Reshaping a Nanobody's Grip on Pcc1

Our target was Pcc1 from the archaeon Geoglobus, annotated as a transcription factor; the family is best known as a small subunit of KEOPS, a tRNA-modifying complex.

Target sequence: MRAKIEISGKKDWLRILKEIFVEKPEDRRSRAKVYLTDEKFVIEIIADDLIALRASVNSYLRLIRACIGTLEVIENG

The binder was a nanobody, numbered sequentially along its chain rather than by an antibody scheme.

Starting design: QVQLVESGGGLVQVGGSLRLSCVVSGSVSGVILMGWYRQAPGKRREMVADIFPNGYIIYAGSVKGRFTISRDNAKKTSYLQMNNVKPEDTGVYYCRLLSDDSYWGQGTQVTVSS

The two are predicted to dock like this:
């Protein structure tokens, strides 16, 4: 099963997202590829089943939320 | 259950240094970040530094170059090294741990005197 997460936004923020993301040693039931394009931060996920896919997607979204939350606090403060 | 205990606060002279510690007790899974926040009298609590699982660090602009966050995973401890302190650094410093929930310490007072 496959999922793709694409984040558009400020280039500086996308670069920070890329720096924070480390391919976690698995989850042997899923794999991810992380990269930047000129306009997007991209995560491509391949998982054995829906349970593994949901867990992987949720884990990455939590890290993205934490990073963006920190950056928003800095920008607004 | 999960508790965060800060230590190392106190009086420090302008231009001086102070090291804060935060010890995590209890079991926490899925830690996303650890951080330090501060609150001056009459002001909102503001972010000082966050450290992410891979060691990437984000600092508030007001402390960048002067403060250093670090952690010791074996001791479940986070540190904030405060160098070249200024009067605006005065406040209560809180340790934070983010997982599924956000956990806060009780705070430690830092007072910068001239």
């Amino acid at each position: 099963m496959r999922a793709k997460i694409e984040i558009s936004g400020k280039k500086d923020w996308l670069r920070i997202l890329k720096e924070i993301f480390v391919e976690k040693p698995e989850d042997r039931r899923s794999r991810a590829k992380v990269y930047l394009t000129d306009e997007k931060f991209v995560i491509e996920i391949i998982a054995d089943d829906l349970i593994a896919l949901r867990a992987s997607v949720n884990s990455y979204l939590r890290l993205i939320r934490a990073c963006i939350g920190t950056l928003e606090v800095i920008e607004n403060g | 259950q999960v508790q965060l205990v800060e230590s190392g606060g106190g009086l420090v002279q302008v231009g001086g240094s102070l090291r804060l510690s935060c010890v995590v007790s209890g079991s926490v899974s899925g830690v996303i970040l650890m951080g330090w926040y501060r609150q001056a009298p009459g002001k909102r609590r503001e972010m000082v530094a966050d450290i992410f699982p891979n060691g990437y660090i984000i600092y508030a602009g007001s402390v960048k170059g002067r403060f250093t966050i670090s952690r010791d995973n074996a001791k479940k401890t986070s540190y904030l090294q405060m160098n070249n302190v200024k009067p605006e650094d005065t406040g209560v410093y809180y340790c934070r741990l983010l997982s599924d929930d956000s956990y806060w310490g009780q705070g430690t007072q830092v007072t910068v005197s001239s």

The site on the target was mostly helical: I16, E19 and I20 on one side, R62 through I74 on the other, with V22 in a loop. It was largely oily, with charge at E19 and R62. In the starting model, the binder's F52 sat among the target's I20, L63, A66 and C67, while I58 covered T70, L71 and I74. Binder residue D100 formed a salt bridge with the target's R62. Every structure and every outcome here was computed; nothing was measured in a laboratory. Each mutant was compared with the incumbent, the best design so far.

Trial 1. The edits were Y56F + S99Q. In the incumbent, Y56 lay against the target's I16, E19 and I20, while S99 had no steady contact. The mutant was predicted to be damaging, so the incumbent stayed. The model offered no trustworthy placement for it. Phenylalanine keeps the ring but loses the hydroxyl, which may have mattered, though S99Q could equally be to blame.

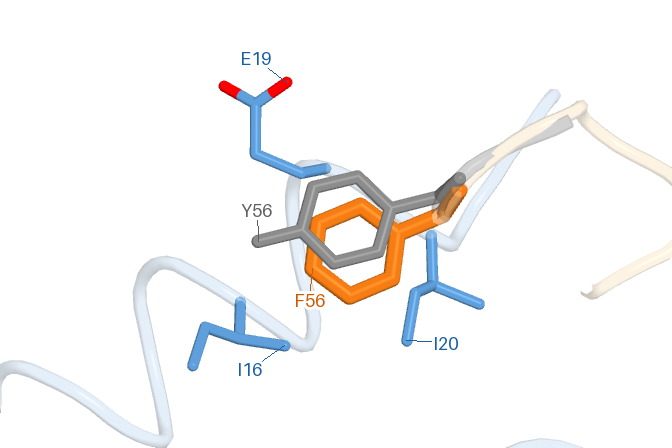
Close-up of Y56F on the earlier design's pose, with the old side chain in gray, the new one in orange and the target's I16, E19 and I20 in blue. Here and below, any dashes link polar atoms that lie close in one sampled model; only those that persist from model to model count as bonds in the text.

Trial 2. Next came L33F + Y56K. L33 only grazed the target's A66 and T70; Y56 had the contacts just described. This pair was predicted to destabilize the complex, and the incumbent was kept. Again, no reliable binding arrangement emerged. Lysine brings a charge and no ring to a spot beside I16 and I20, a plausible cost, but L33F was not separated from it.

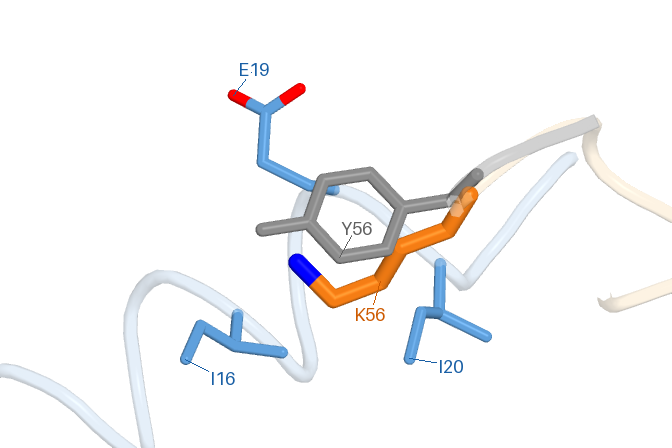
Close-up of Y56K on the earlier design's pose, near the target's I16, E19 and I20.

Trial 3. The mutant carried P53N + I58E. P53 made slight contact with the target's L63, and I58 covered T70, L71 and I74. The prediction was damaging, and the incumbent held its place. The mutant's pose was too uncertain to read contacts from. A likely reason is that glutamate put a negative charge against the oily L71 and I74.

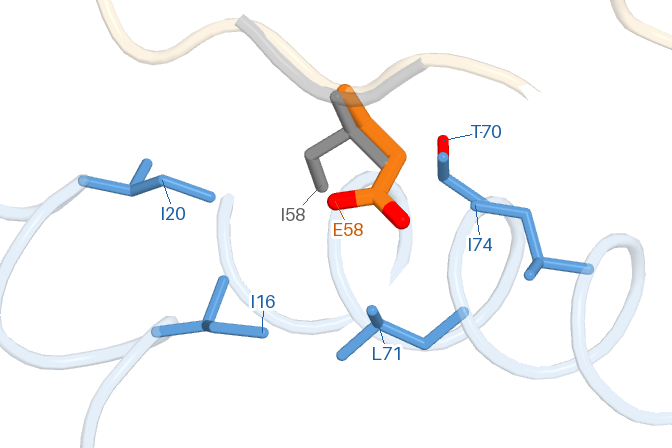
Close-up of I58E on the earlier design's pose, with the target's I16, I20, T70, L71 and I74.

Trial 4. Here the edits were D50S + N54V. D50 hydrogen-bonded to the target's T70 and lay against it. The N54 side chain hydrogen-bonded to the backbone of E19 and I20, and also touched V22. Together the edits were predicted to destabilize the complex, leaving the incumbent unchanged. No dependable pose came back. Valine cannot make the side-chain hydrogen bonds that asparagine made, which probably contributed.

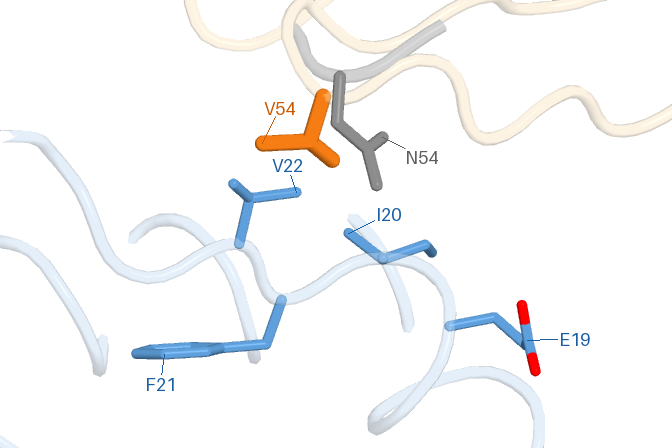
Close-up of N54V on the earlier design's pose, with the target's E19, I20, F21 and V22.

Trial 5. Y56R + L98P changed the tyrosine over the target's I16, E19 and I20, along with a leucine that lightly met A66. This mutant was predicted to be severely damaging; the incumbent remained. Its placement could not be trusted. Proline restricts the backbone and may have disturbed the CDR3 loop, but the arginine was changed at the same time, so the blame cannot be divided.

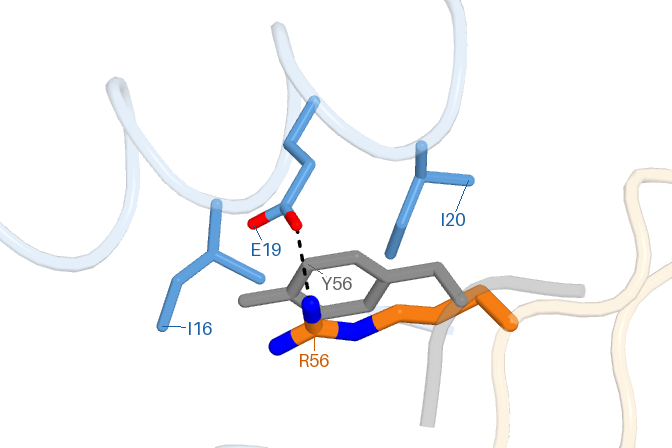
Close-up of Y56R, with the target's I16, E19 and I20.

Trial 6. P53L + I58L placed leucine at two CDR2 positions: one brushing the target's L63, the other covering T70, L71 and I74. The pair was predicted to destabilize the complex strongly, and the incumbent went forward. The model settled on no clear pose. Both new residues are oily, so simple polarity does not explain the size of the loss.

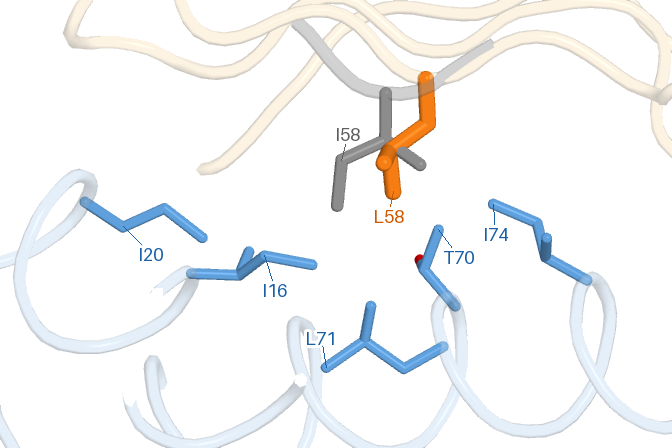
Close-up of I58L, with the target's I16, I20, T70, L71 and I74.

Trial 7. The edits were I32Q + D100E. I32 rested on the target's R62 and L63, and D100 held its salt bridge with R62. A damaging effect was predicted, so the incumbent stayed. The interface could not be resolved with confidence. Glutamate keeps the negative charge, so the polar glutamine facing L63 is one suspect; the longer acid is another.

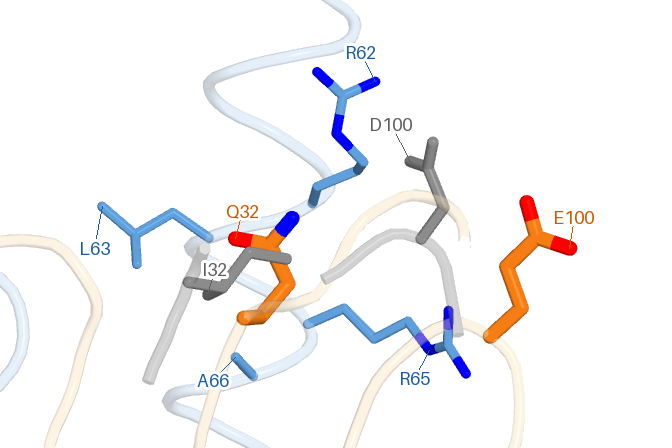
Close-up of I32Q and D100E, with the target's R62, L63, R65 and A66.

Trial 8. N54V + Y56K joined two edits already seen with other partners. N54 bonded to the backbone of the target's E19 and I20; Y56 lay over I16, E19 and I20. The double mutant was predicted to be damaging and was not carried forward. It, too, lacked a believable pose. Losing polar bonding at 54 and the aromatic ring at 56 would fit, but the two effects cannot be separated.

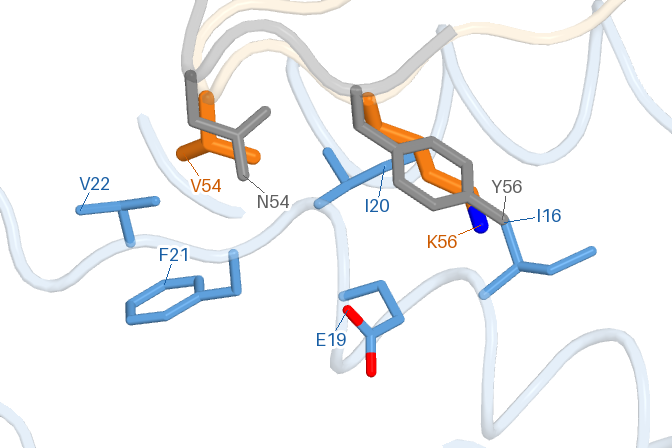
Close-up of N54V and Y56K on the earlier design's pose, with the target's I16, E19, I20, F21 and V22.

Trial 9. The next mutant was D50H + N54S. D50 bonded to and touched the target's T70, while N54 bonded to the backbone of E19 and I20 and met I20 and V22. This pair was predicted to stabilize the complex by a large margin and became the new incumbent. H50 kept both contacts with T70; S54 kept its backbone bonds but lost V22. Those contacts do not explain so large a gain, though histidine's bulkier ring may fill space better beside T70.

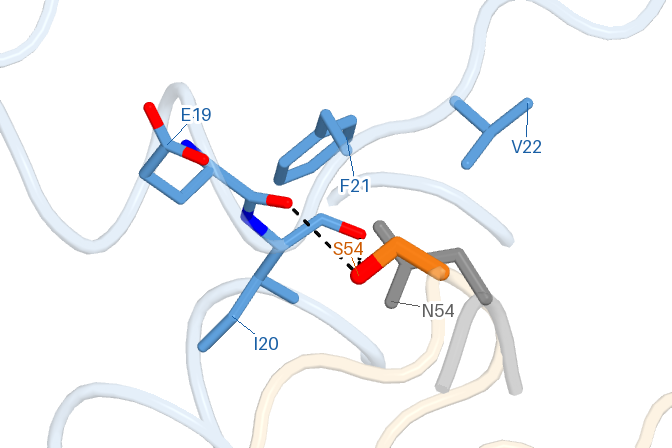
Close-up of N54S, with the target's E19, I20, F21 and V22.

Trial 10. On that new incumbent came S54N + D100Y. S54 bonded to the backbone of the target's E19 and I20, and D100 was paired with R62. The mutant was predicted to be severely damaging, and the incumbent was retained. The binder sat differently on the target: N54 only grazed A66, while Y100 lay against D12 and I16, hydrogen-bonded to E75 and, through its own backbone, to R15. Losing the charge pairing with R62 may have helped to unseat the original pose.

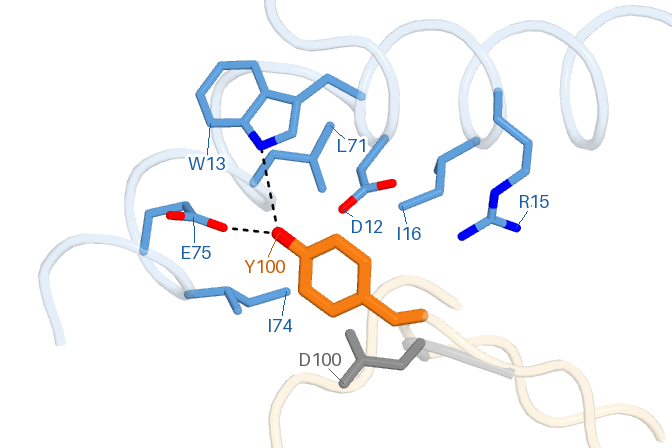
Close-up of D100Y, with the old binder laid onto the new pose and the target's D12, W13, R15, I16, L71, I74 and E75.

Trial 11. I57P + I58L followed. I57 had no steady contact; I58 covered the target's T70, L71 and I74. The pair was predicted to be advantageous and replaced the incumbent. L58 met I16, T70 and L71, M47 of the binder added V73, and P57 still touched nothing steadily. Leucine's different branching may suit the I16 side, but neither edit was tested alone.

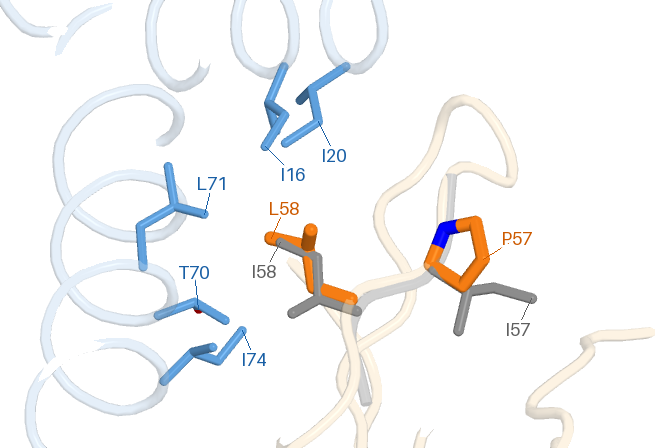
Close-up of I58L and I57P, with the target's I16, I20, T70, L71 and I74.

Trial 12. The edits were I32H + H50T. I32 covered the target's R62 and L63, while H50 bonded to and touched T70. The prediction was strongly destabilizing, so the incumbent survived. H32 found no steady partner, and T50 kept its packing but not its hydrogen bond. V31 gained L63, L33 gained A66 and L58 gained I74, but S54 lost its packing on I20 and L58 its contact with I16. The loss of oily cover at 32 is a reasonable inference.

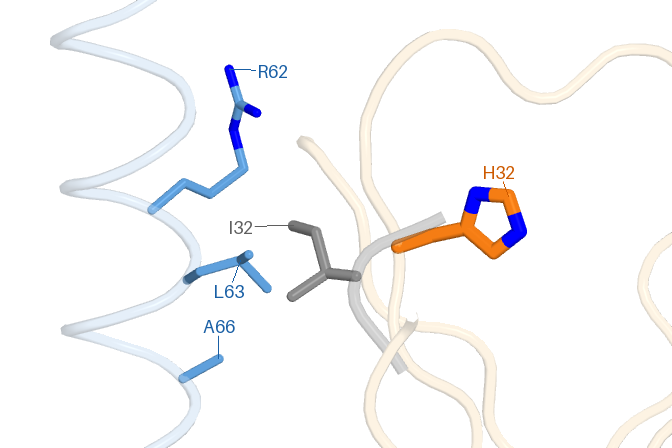
Close-up of I32H, with the target's R62, L63 and A66.

Trial 13. H50D + S54N restored the starting residues at both positions. H50 bonded to the target's T70, and S54 to the backbone of I20. This was predicted to be damaging, and the incumbent was kept. Yet D50 retained the T70 contacts, and N54 bonded to the backbone of both E19 and I20 while also touching V22. The contacts therefore do not explain the loss.

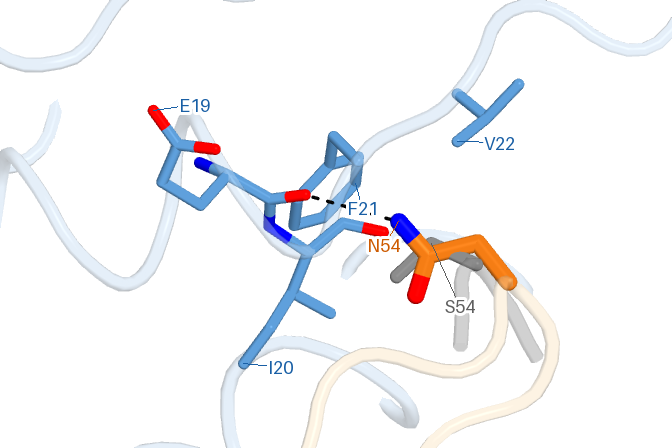
Close-up of S54N, with the target's E19, I20, F21 and V22.

Trial 14. S54K + D100S altered the serine bonded to the target's I20 backbone and the aspartate paired with R62. The complex was predicted to be strongly destabilized, leaving the incumbent in place. No pose was firm enough to interpret. Serine has no charge with which to pair with R62, a probable contributor, although the bulky lysine at 54 may also have hurt.

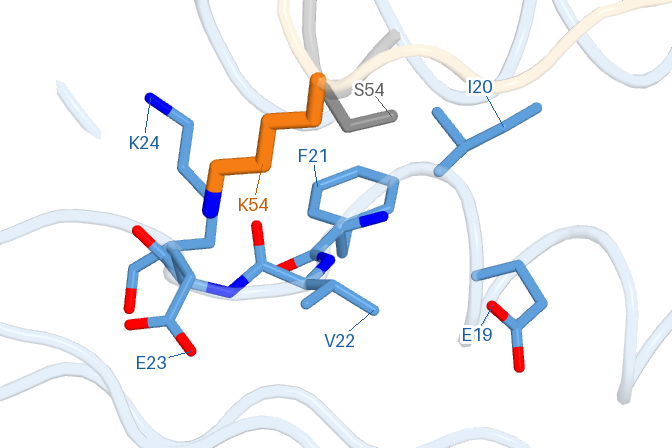
Close-up of S54K on the earlier design's pose, with the target's E19, I20, F21, V22, E23 and K24.

Trial 15. P53I + Y59I touched the edge of the site, where P53 met the target's L63 lightly and Y59 did the same with I74. The pair was predicted to be tolerated, with essentially no change, and the incumbent was not replaced. I53 shifted its light contact to V22, while I59 stayed near I74. Such slight contacts probably left little to lose.

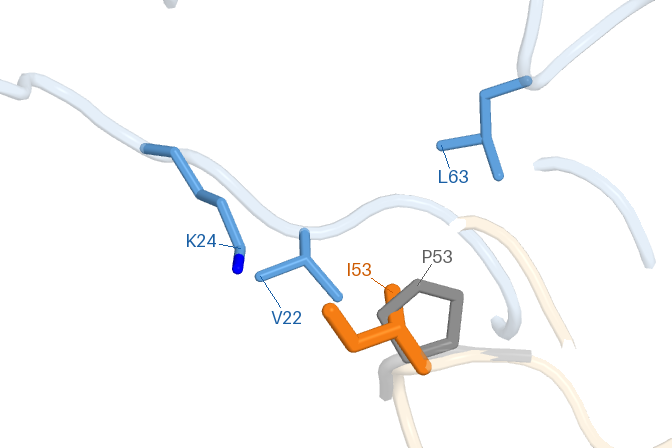
Close-up of P53I, with the target's V22, K24 and L63.

Trial 16. In F52I + Y59F, F52 was the residue set among the target's I20, L63, A66 and C67, and Y59 skimmed I74. The mutant was predicted to be severely damaging; the incumbent stood. Its pose was not reliable. Isoleucine is smaller than phenylalanine and lacks the ring, so it may have filled that oily patch poorly.

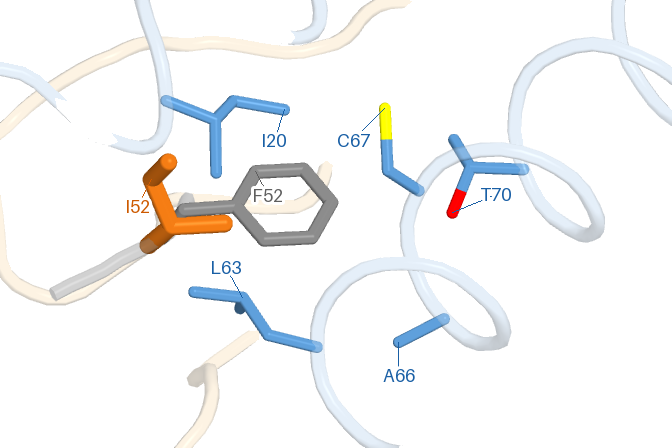
Close-up of F52I on the earlier design's pose, with the target's I20, L63, A66, C67 and T70.

Trial 17. The last edits were I32F + D100N. I32 lay over the target's R62 and L63, and D100 held the salt bridge to R62. The pair was predicted to be damaging, so the incumbent was unchanged. F32 kept its contacts and added A66, P53 gained L63, and N100 kept only a hydrogen bond to R62. With packing intact, the lost charge pairing is the likelier cause.

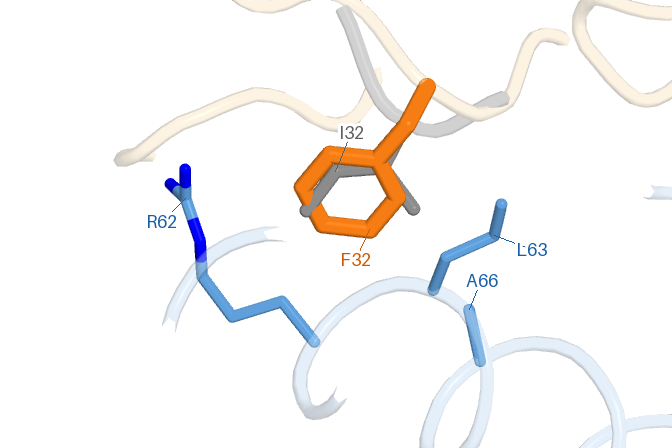
Close-up of I32F, with the target's R62, L63 and A66.

The best design was therefore the mutant from trial 11, carrying D50H + N54S + I57P + I58L relative to the start. It was predicted to bind far better than the starting design, with a confidently modelled interface.

Final design: QVQLVESGGGLVQVGGSLRLSCVVSGSVSGVILMGWYRQAPGKRREMVAHIFPSGYPLYAGSVKGRFTISRDNAKKTSYLQMNNVKPEDTGVYYCRLLSDDSYWGQGTQVTVSS

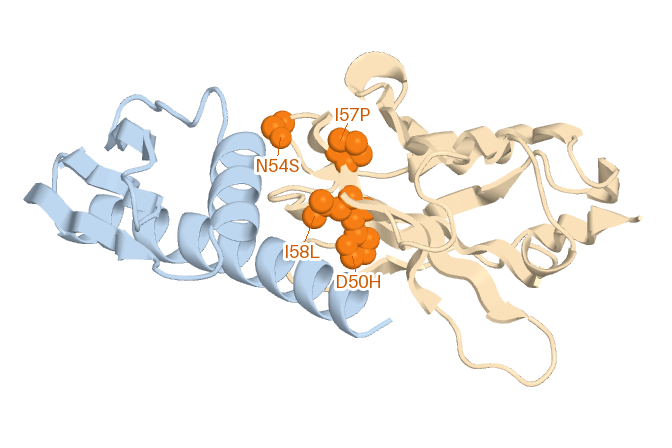
The whole final complex, with the target in pale blue, the binder in pale orange and the side chains that differ from the start as orange spheres.

What does this target seem to want from a binder? The predictions favor a large aromatic at 52 for the oily patch of I20, L63, A66 and C67, and tyrosine at 56 beside I16, E19 and I20; phenylalanine, lysine and arginine there all appeared in losing pairs. They favor an oily residue at 58, with leucine doing well beside P57 but not beside L53 in the earlier background, and no acid there. At 32, isoleucine over R62 and L63 was never bettered. Position 100 calls for a negative charge facing R62, with aspartate the best tried. Histidine at 50 and a small polar serine at 54 did best as a pair, so their credit stays shared; valine or lysine at 54 is best avoided. Positions 53 and 59 accepted isoleucine together, which suggests some freedom at the rim, though other changes at 53 came with losses. Since most edits arrived in pairs, these are leanings, and only experiment could show whether the design binds.